Client: The target is a bacterial DnaJ domain-containing protein, or possibly one domain of it: KESEQIKIDKAYKLLNVSQGEELSEIKKRFKKLLYKYHPDRVYNQGQEVVDKYTLTFQSIQAAFETIQADKSTQTTLRAS

The starting nanobody, numbered sequentially along the chain, is: QVQLVESGGGLVQPGGSLRLSCVASGFPSSDTATNWFRQAPGKEREFVAGVLDDEGYTYYADSVKGRFTVSRDDAKNTVYLQMNSLKPEDTGVYYCKRTYLLTGASLWGQGTQVTVSS

Folding the sequences together gives this model.
């Protein structure tokens, strides 16, 4: 069981970015991490290695989606 | 239609150099990576080197680190692989692959033969 805030905190930590950073800068780090863990990088190193990279790649994608949603919520709350 | 065309392969002596080109026709995307692979006879295709297009972030297989360099010419929509200090074990067909990171779609070039032989 995991609270929504814990999921949000983990997403920022996974991408090694802070909540105060602009989404455009976060996207740059997201793309670098996505490329670093792209399964193509380990294409011929065996299925176990490919699977590990694929899982990490998917986690990075999910973290960025969480951050996008959080940024949208922050913008709404701050526009009071 | 989007296409990738490799060129620059050939026969070279050990210690020599070659520069491969991967020319993309169609529009480039800021969310793409261009990777070089190679395949020697009787072996599986392996990652060699690549670049995250707009950021310029590069990555190299350990076997080519320090000898090969990836670069880009955005005006020509071209990615280069500069191969220096070539060894016989670098022999193979070299392919470029462009991957659209957010969709997972990818496109392969046709390959260019590199032969390193004394």
């Amino acid at each position: 069981k995991e609270s929504e805030q814990i999921k949000i905190d983990k997403a920022y930590k996974l991408l090694n970015v802070s909540q105060g950073e602009e989404l455009s800068e976060i996207k740059k780090r997201f793309k670098k991490l996505l490329y670093k863990y792209h399964p193509d990088r380990v294409y011929n190193q065996g299925q176990e290695v490919v699977d590990k990279y694929t899982l990490t790649f998917q986690s990075i994608q999910a973290a960025f989606e969480t951050i996008q949603a959080d940024k949208s919520t922050q913008t709404t709350l701050r526009a009071s | 239609q989007v296409q990738l065309v490799e060129s620059g392969g050939g026969l070279v002596q050990p210690g020599g150099s070659l520069r491969l080109s991967c020319v993309a026709s169609g529009f480039p995307s800021s969310d793409t990576a261009t990777n070089w692979f190679r395949q020697a006879p009787g072996k599986e295709r392996e990652f060699v080197a690549g670049v995250l297009d707009d950021e310029g972030y590069t990555y190299y297989a350990d076997s080519v680190k320090g000898r090969f360099t990836v670069s880009r010419d955005d005006a020509k929509n071209t990615v280069y692989l500069q191969m220096n200090s070539l060894k016989p074990e670098d022999t193979g067909v070299y392919y470029c692959k462009r991957t659209y990171l957010l969709t997972g779609a990818s496109l392969w070039g046709q390959g260019t033969q590199v032969t390193v032989s004394s």

Consultant: All structures and effects on binding here are computational predictions, plausible guesses rather than measured results.

Client: The binder's Ala33, in CDR1, rests against the target's Tyr35. Should I expect A33K to boost binding?

Consultant: No, expect a steep decline. The model cannot place this mutant with confidence. A long, charged lysine probably does not fit where a methyl group met the ring.

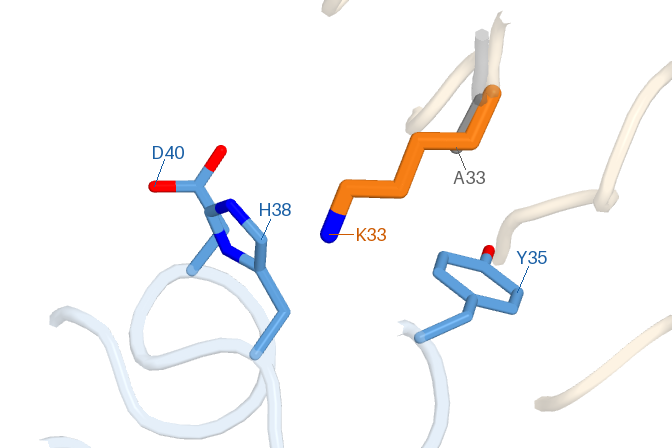
A33K laid onto the earlier pose near the target's Tyr35, His38 and Asp40, with the old side chain gray, the new one orange and target residues blue. The close-ups each come from a single predicted structure, whose polar contacts are dashed; the text follows the consensus of the predictions, so the two can differ.

Client: The binder's Asn35, also in CDR1, touches and hydrogen-bonds to the target's Tyr35. Is N35Y bad news for binding?

Consultant: Yes, it's predicted to be bad news, and no reliable pose emerges. The bulky ring may crowd a spot that suits a short amide.

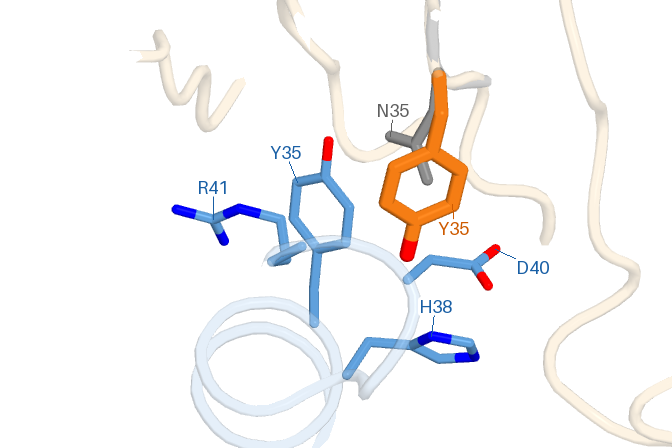
N35Y laid onto the earlier pose near the target's Tyr35, His38, Asp40 and Arg41.

Client: Lys97 in CDR3 forms a salt bridge with the target's Asp40. Does K97L do anything to binding at all?

Consultant: Yes, it greatly weakens predicted binding, and the docking becomes uncertain. Leucine cannot pair with a carboxylate, so Asp40 presumably loses an important partner.

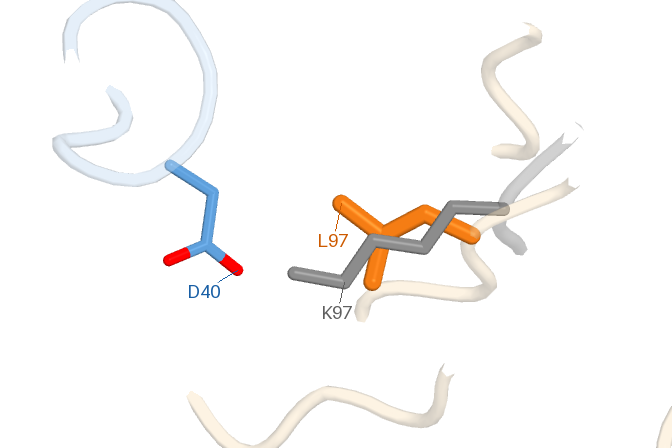
K97L beside the target's Asp40.

Client: Ser30 in CDR1 has no consistent contact with the target. Should I expect a boost from S30D?

Consultant: No, expect essentially no change. The aspartate finds no steady partner either, which may explain the indifference. The binder's Glu55 loses its contact with the target's Lys32, at no apparent cost.

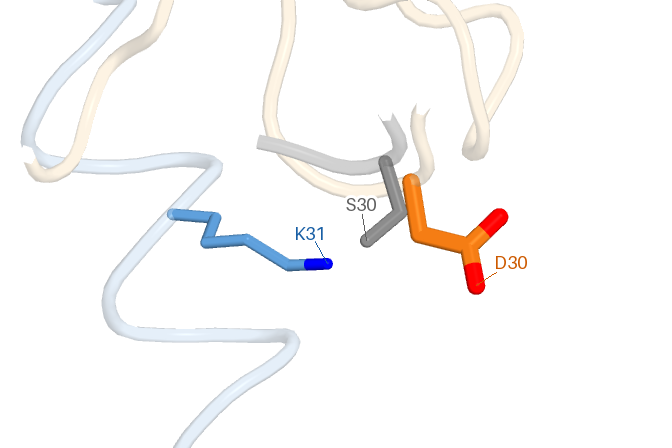
S30D near the target's Lys31.

Client: Back to the binder's Asn35 and its hydrogen bond to the target's Tyr35. I would like to ask whether N35E is bad news.

Consultant: Yes, very bad news in the prediction, with no trustworthy pose. Glutamate is longer, cannot donate a hydrogen bond and would bring negative charge near the target's Asp40. Taken with the tyrosine result, this suggests a need for something compact and neutral.

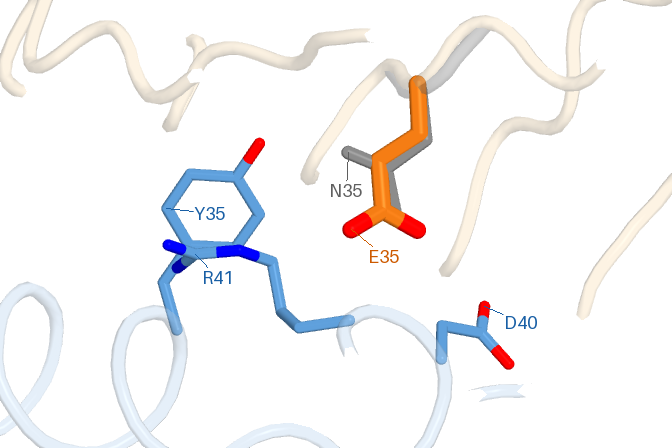
N35E laid onto the earlier pose near the target's Tyr35, Asp40 and Arg41.

Client: Gly50 in CDR2 makes a backbone hydrogen bond to the target's Tyr35, and the binder's Lys97 pairs with the target's Asp40. Does G50T+K97H do anything to binding?

Consultant: Yes, it is predicted to weaken it severely, leaving no convincing placement. Threonine adds bulk at a close approach, while histidine is shorter than lysine and mostly uncharged. Either or both could be responsible.

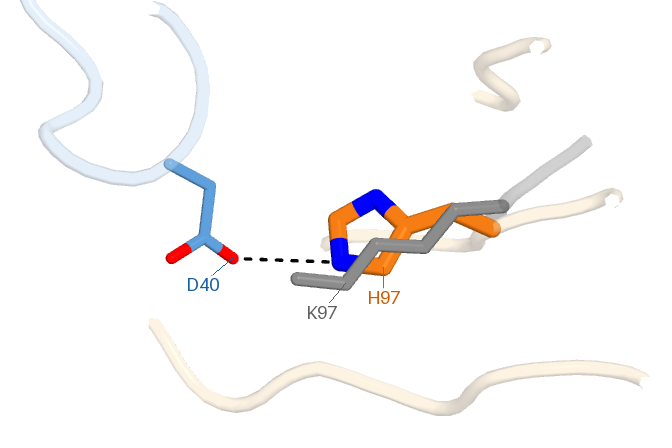
K97H, one mutation of the pair, beside the target's Asp40.

Client: Tyr57 in CDR2 only grazes the target's Lys32 and Tyr35. Should I expect Y57R to boost binding?

Consultant: Yes, a boost is predicted, and this mutant becomes the running best. The arginine sits near the like-charged Lys32, so its own contacts do not explain the gain. Elsewhere, the binder's Glu55 forms a salt bridge with Lys32, and its Asn35 and Thr99 gain hydrogen bonds to the target's Asp40 and His38, respectively. The benefit may come from that wider adjustment.

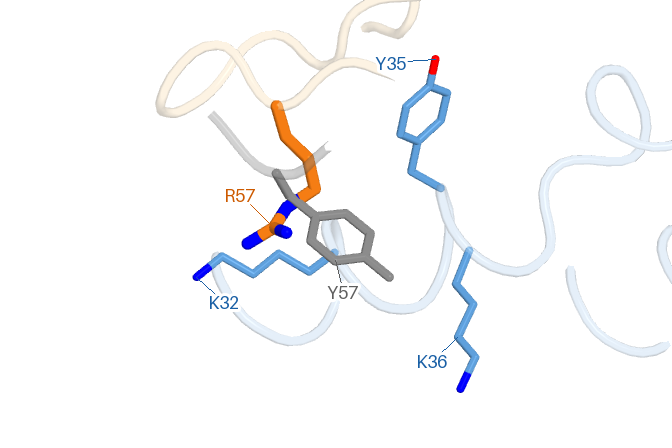
Y57R near the target's Lys32, Tyr35 and Lys36.

Client: In the running best, Leu102 of CDR3 nestles against the target's Phe30 and Phe64. Is L102V bad news?

Consultant: Yes, it's computed to be very bad news, and the model settles on no pose. Valine is still hydrophobic but is shorter and branches nearer the backbone, so it probably cannot reach both rings.

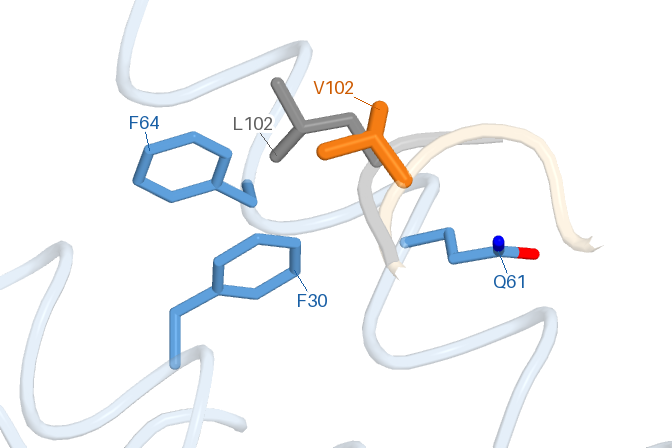
L102V near the target's Phe30, Gln61 and Phe64.

Client: With Arg57 in place, the binder's Lys97 lies against the target's Asp40 and keeps its salt bridge. Does K97L do anything in this background?

Consultant: Yes, it sharply weakens predicted binding here too, again without a dependable pose. The same result in two backgrounds suggests that this charge pair anchors the interface.

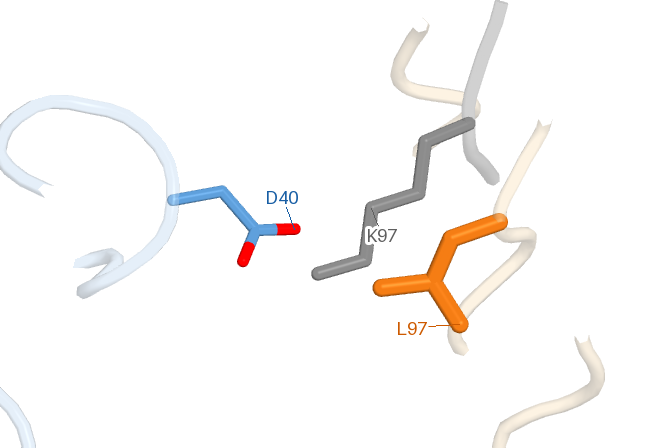
K97L in the Arg57 background, beside the target's Asp40.

Client: Asp54 in CDR2 leans on the target's Lys31. Should I expect D54S to boost binding?

Consultant: No, expect a decline. Serine only just reaches Lys31. Being smaller and neutral, it likely gives up both contact and attraction to this lysine-rich stretch of helix.

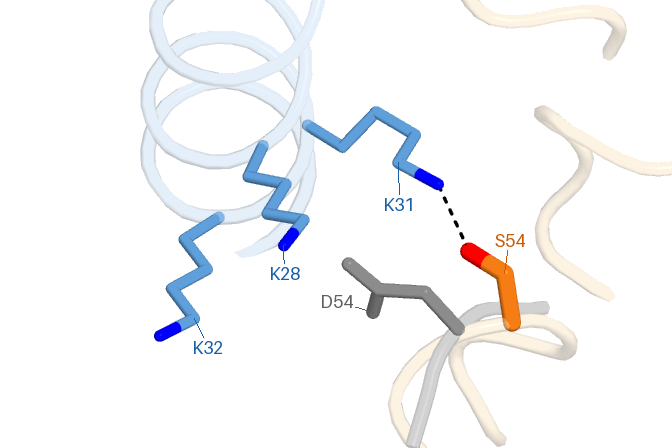
D54S near the target's Lys28, Lys31 and Lys32.

Client: The binder's Gly50 still hydrogen-bonds through its backbone to the target's Tyr35. I would like to ask whether G50I is bad news.

Consultant: Yes, the prediction is very bad news. Isoleucine meets the target's His38, but Tyr35 loses its contact with the binder's Ala33 and its hydrogen bonds with the binder's Asn35 and Val51. Glycine's lack of a side chain probably leaves the room that arrangement needs.

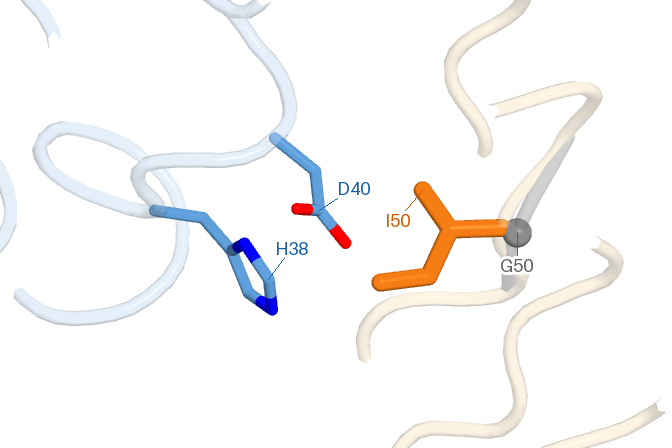
G50I near the target's His38 and Asp40, with the earlier binder laid onto the new pose.

Client: The binder's Arg57 sits close to the target's Lys32, positive beside positive. Does R57S do anything to binding?

Consultant: Yes, it weakens it in the model. Serine merely brushes the target's Lys32 and Tyr35. The binder's Glu46 gains a contact with the target's Asn44, but the binder's Phe47, Leu52 and Thr99 lose their respective links to the target's Asp40, Lys31 and His38. Arginine outperforms both serine and tyrosine, perhaps by supporting contacts around it.

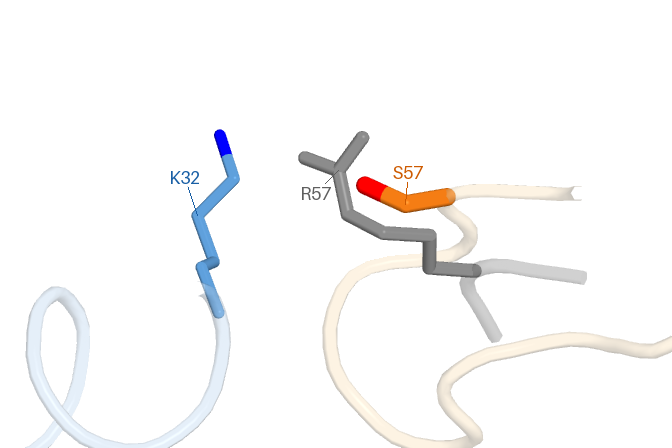
R57S beside the target's Lys32.

Client: Tyr59 in CDR2 lies against the target's Tyr35 and Arg41. Should I expect Y59K to boost binding?

Consultant: Yes, a large boost is predicted, and Y59K joins Y57R in the running best. Lysine stays against Arg41 despite their like charges. The binder's Asp31, Phe47 and Leu52 gain contacts with the target's Lys31, Tyr43 and His38, respectively. Meanwhile Phe47 leaves Arg41, the binder's Ala33 leaves Tyr35, and the binder's Asn35 loses its hydrogen bond to that tyrosine. Trading a rigid ring for a flexible chain may let the surfaces settle differently.

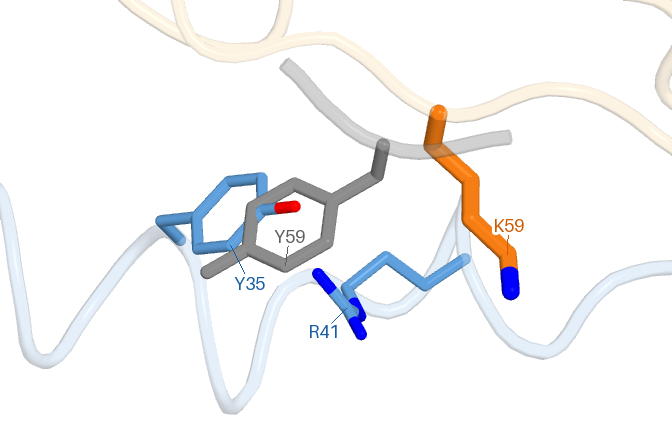
Y59K near the target's Tyr35 and Arg41.

Client: The binder's Asp54 now forms a salt bridge with the target's Lys31. Is D54L bad news?

Consultant: Yes, it's predicted to be very bad news, with no credible pose. Leucine is roughly aspartate's shape but has no charge. Since serine also fared poorly, the negative charge is probably what matters.

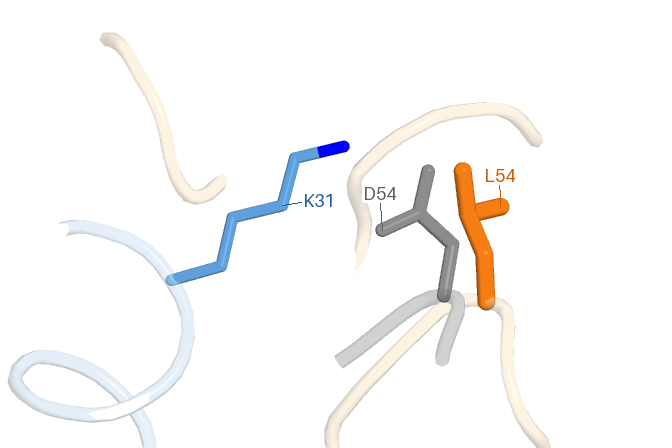
D54L beside the target's Lys31.

Client: The binder's Ala33 now skims the target's His38, while Leu52 in CDR2 contacts the target's Tyr35, His38 and Arg41. Does A33S+L52F do anything to binding?

Consultant: Yes, it strengthens predicted binding, and both mutations enter the running best. Serine hydrogen-bonds to His38, and phenylalanine keeps leucine's three partners while adding the target's Asp40. The binder's Asp31 loses some packing with the target's Lys31. A small hydroxyl and a broader ring both plausibly suit this region, but their contributions cannot be separated.

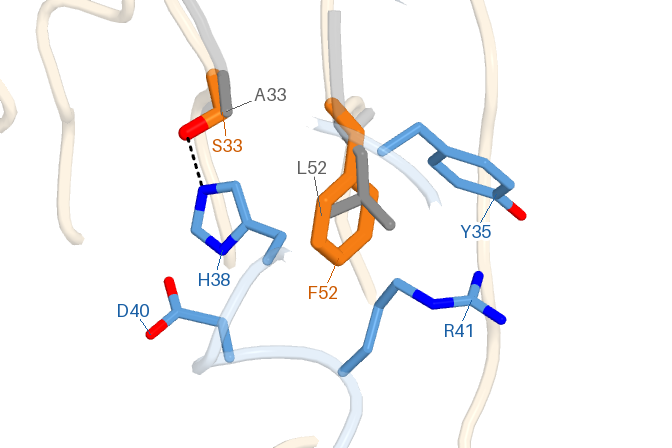
A33S+L52F near the target's Tyr35, His38, Asp40 and Arg41.

Client: Gly104 in CDR3 makes only faint contact with the target's Phe57 and Gln61. Should I expect G104R to boost binding?

Consultant: No, expect a steep decline, with no pose the model trusts. Arginine may be too large to fit beside that helix, or the loop may need glycine's flexibility.

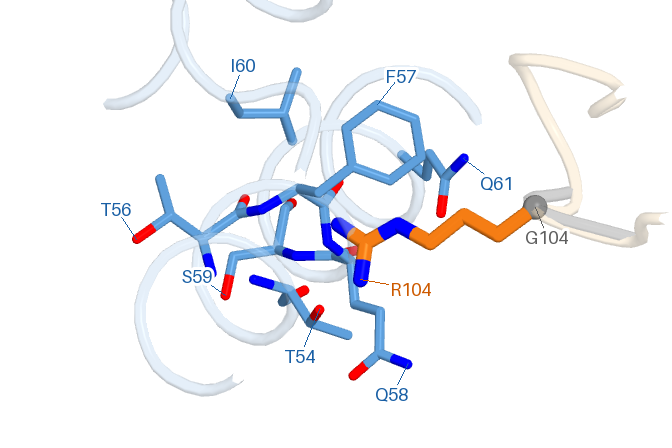
G104R laid onto the earlier pose near the target's helical stretch that includes Phe57 and Gln61.

Client: Asp53 in CDR2 lightly touches the target's Lys31 and Tyr35. I would like to ask whether D53I is bad news.

Consultant: Yes, it's expected to be very bad news. Isoleucine makes no lasting contact, and the binder shifts. Its Arg57 leaves the target's Lys32, and its Thr58 loses a backbone hydrogen bond to Tyr35. Aspartate may help shape the loop, since its slight contacts hardly explain so large an effect.

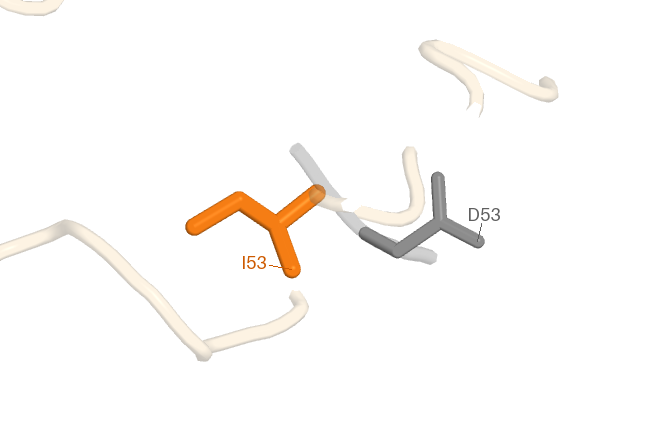
D53I with the earlier binder laid onto the new pose, and no target residue near enough to draw.

Client: Which design is best overall?

Consultant: The one carrying A33S+L52F+Y57R+Y59K. It has a confidently modelled interface and is predicted to bind far better than the start. Its sequence is: QVQLVESGGGLVQPGGSLRLSCVASGFPSSDTSTNWFRQAPGKEREFVAGVFDDEGRTKYADSVKGRFTVSRDDAKNTVYLQMNSLKPEDTGVYYCKRTYLLTGASLWGQGTQVTVSS

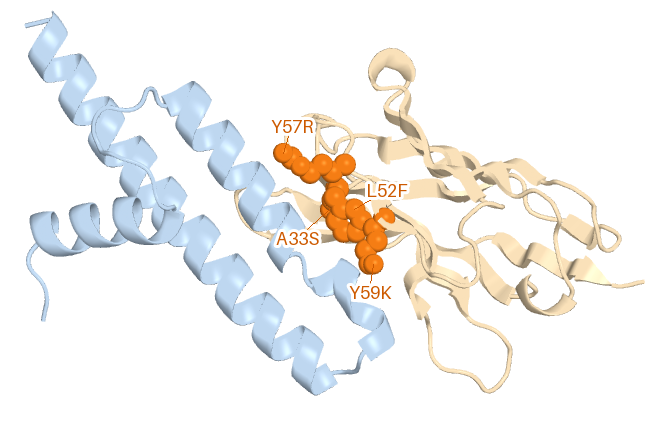
The whole final complex, with the target pale blue, the binder pale orange and the side chains that differ from the start as orange spheres.

Client: What does this target want from a binder?

Consultant: The predictions favor complementary charges at two sites. The binder's Lys97 pairs with the target's Asp40, while its Asp54 and Asp31 pair with the target's Lys31, and Asp31 also with Lys27. They also favor a hydrophobic side chain with Leu102's reach against the target's Phe30 and Phe64, next to the binder's Leu101 on the target's Leu34.

Around the target's His38 loop, they favor small polar residues: the binder's Ser33 bonds to His38 and its Asn35 to Asp40. Aromatic rings complete that surface, with the binder's Phe52 spanning Tyr35, His38, Asp40 and Arg41, and its framework Phe37 and Phe47 covering Asp40 and Tyr43. The binder's Arg57 and Lys59 are preferred to the original tyrosines even beside the target's positive Lys32 and Arg41, so charge alone is an incomplete guide.

On the binder, the predictions argue against neutralizing Lys97 or Asp54, shortening Leu102 or Arg57, making Asp53 hydrophobic, and putting large side chains at positions 33, 35, 50 or 104.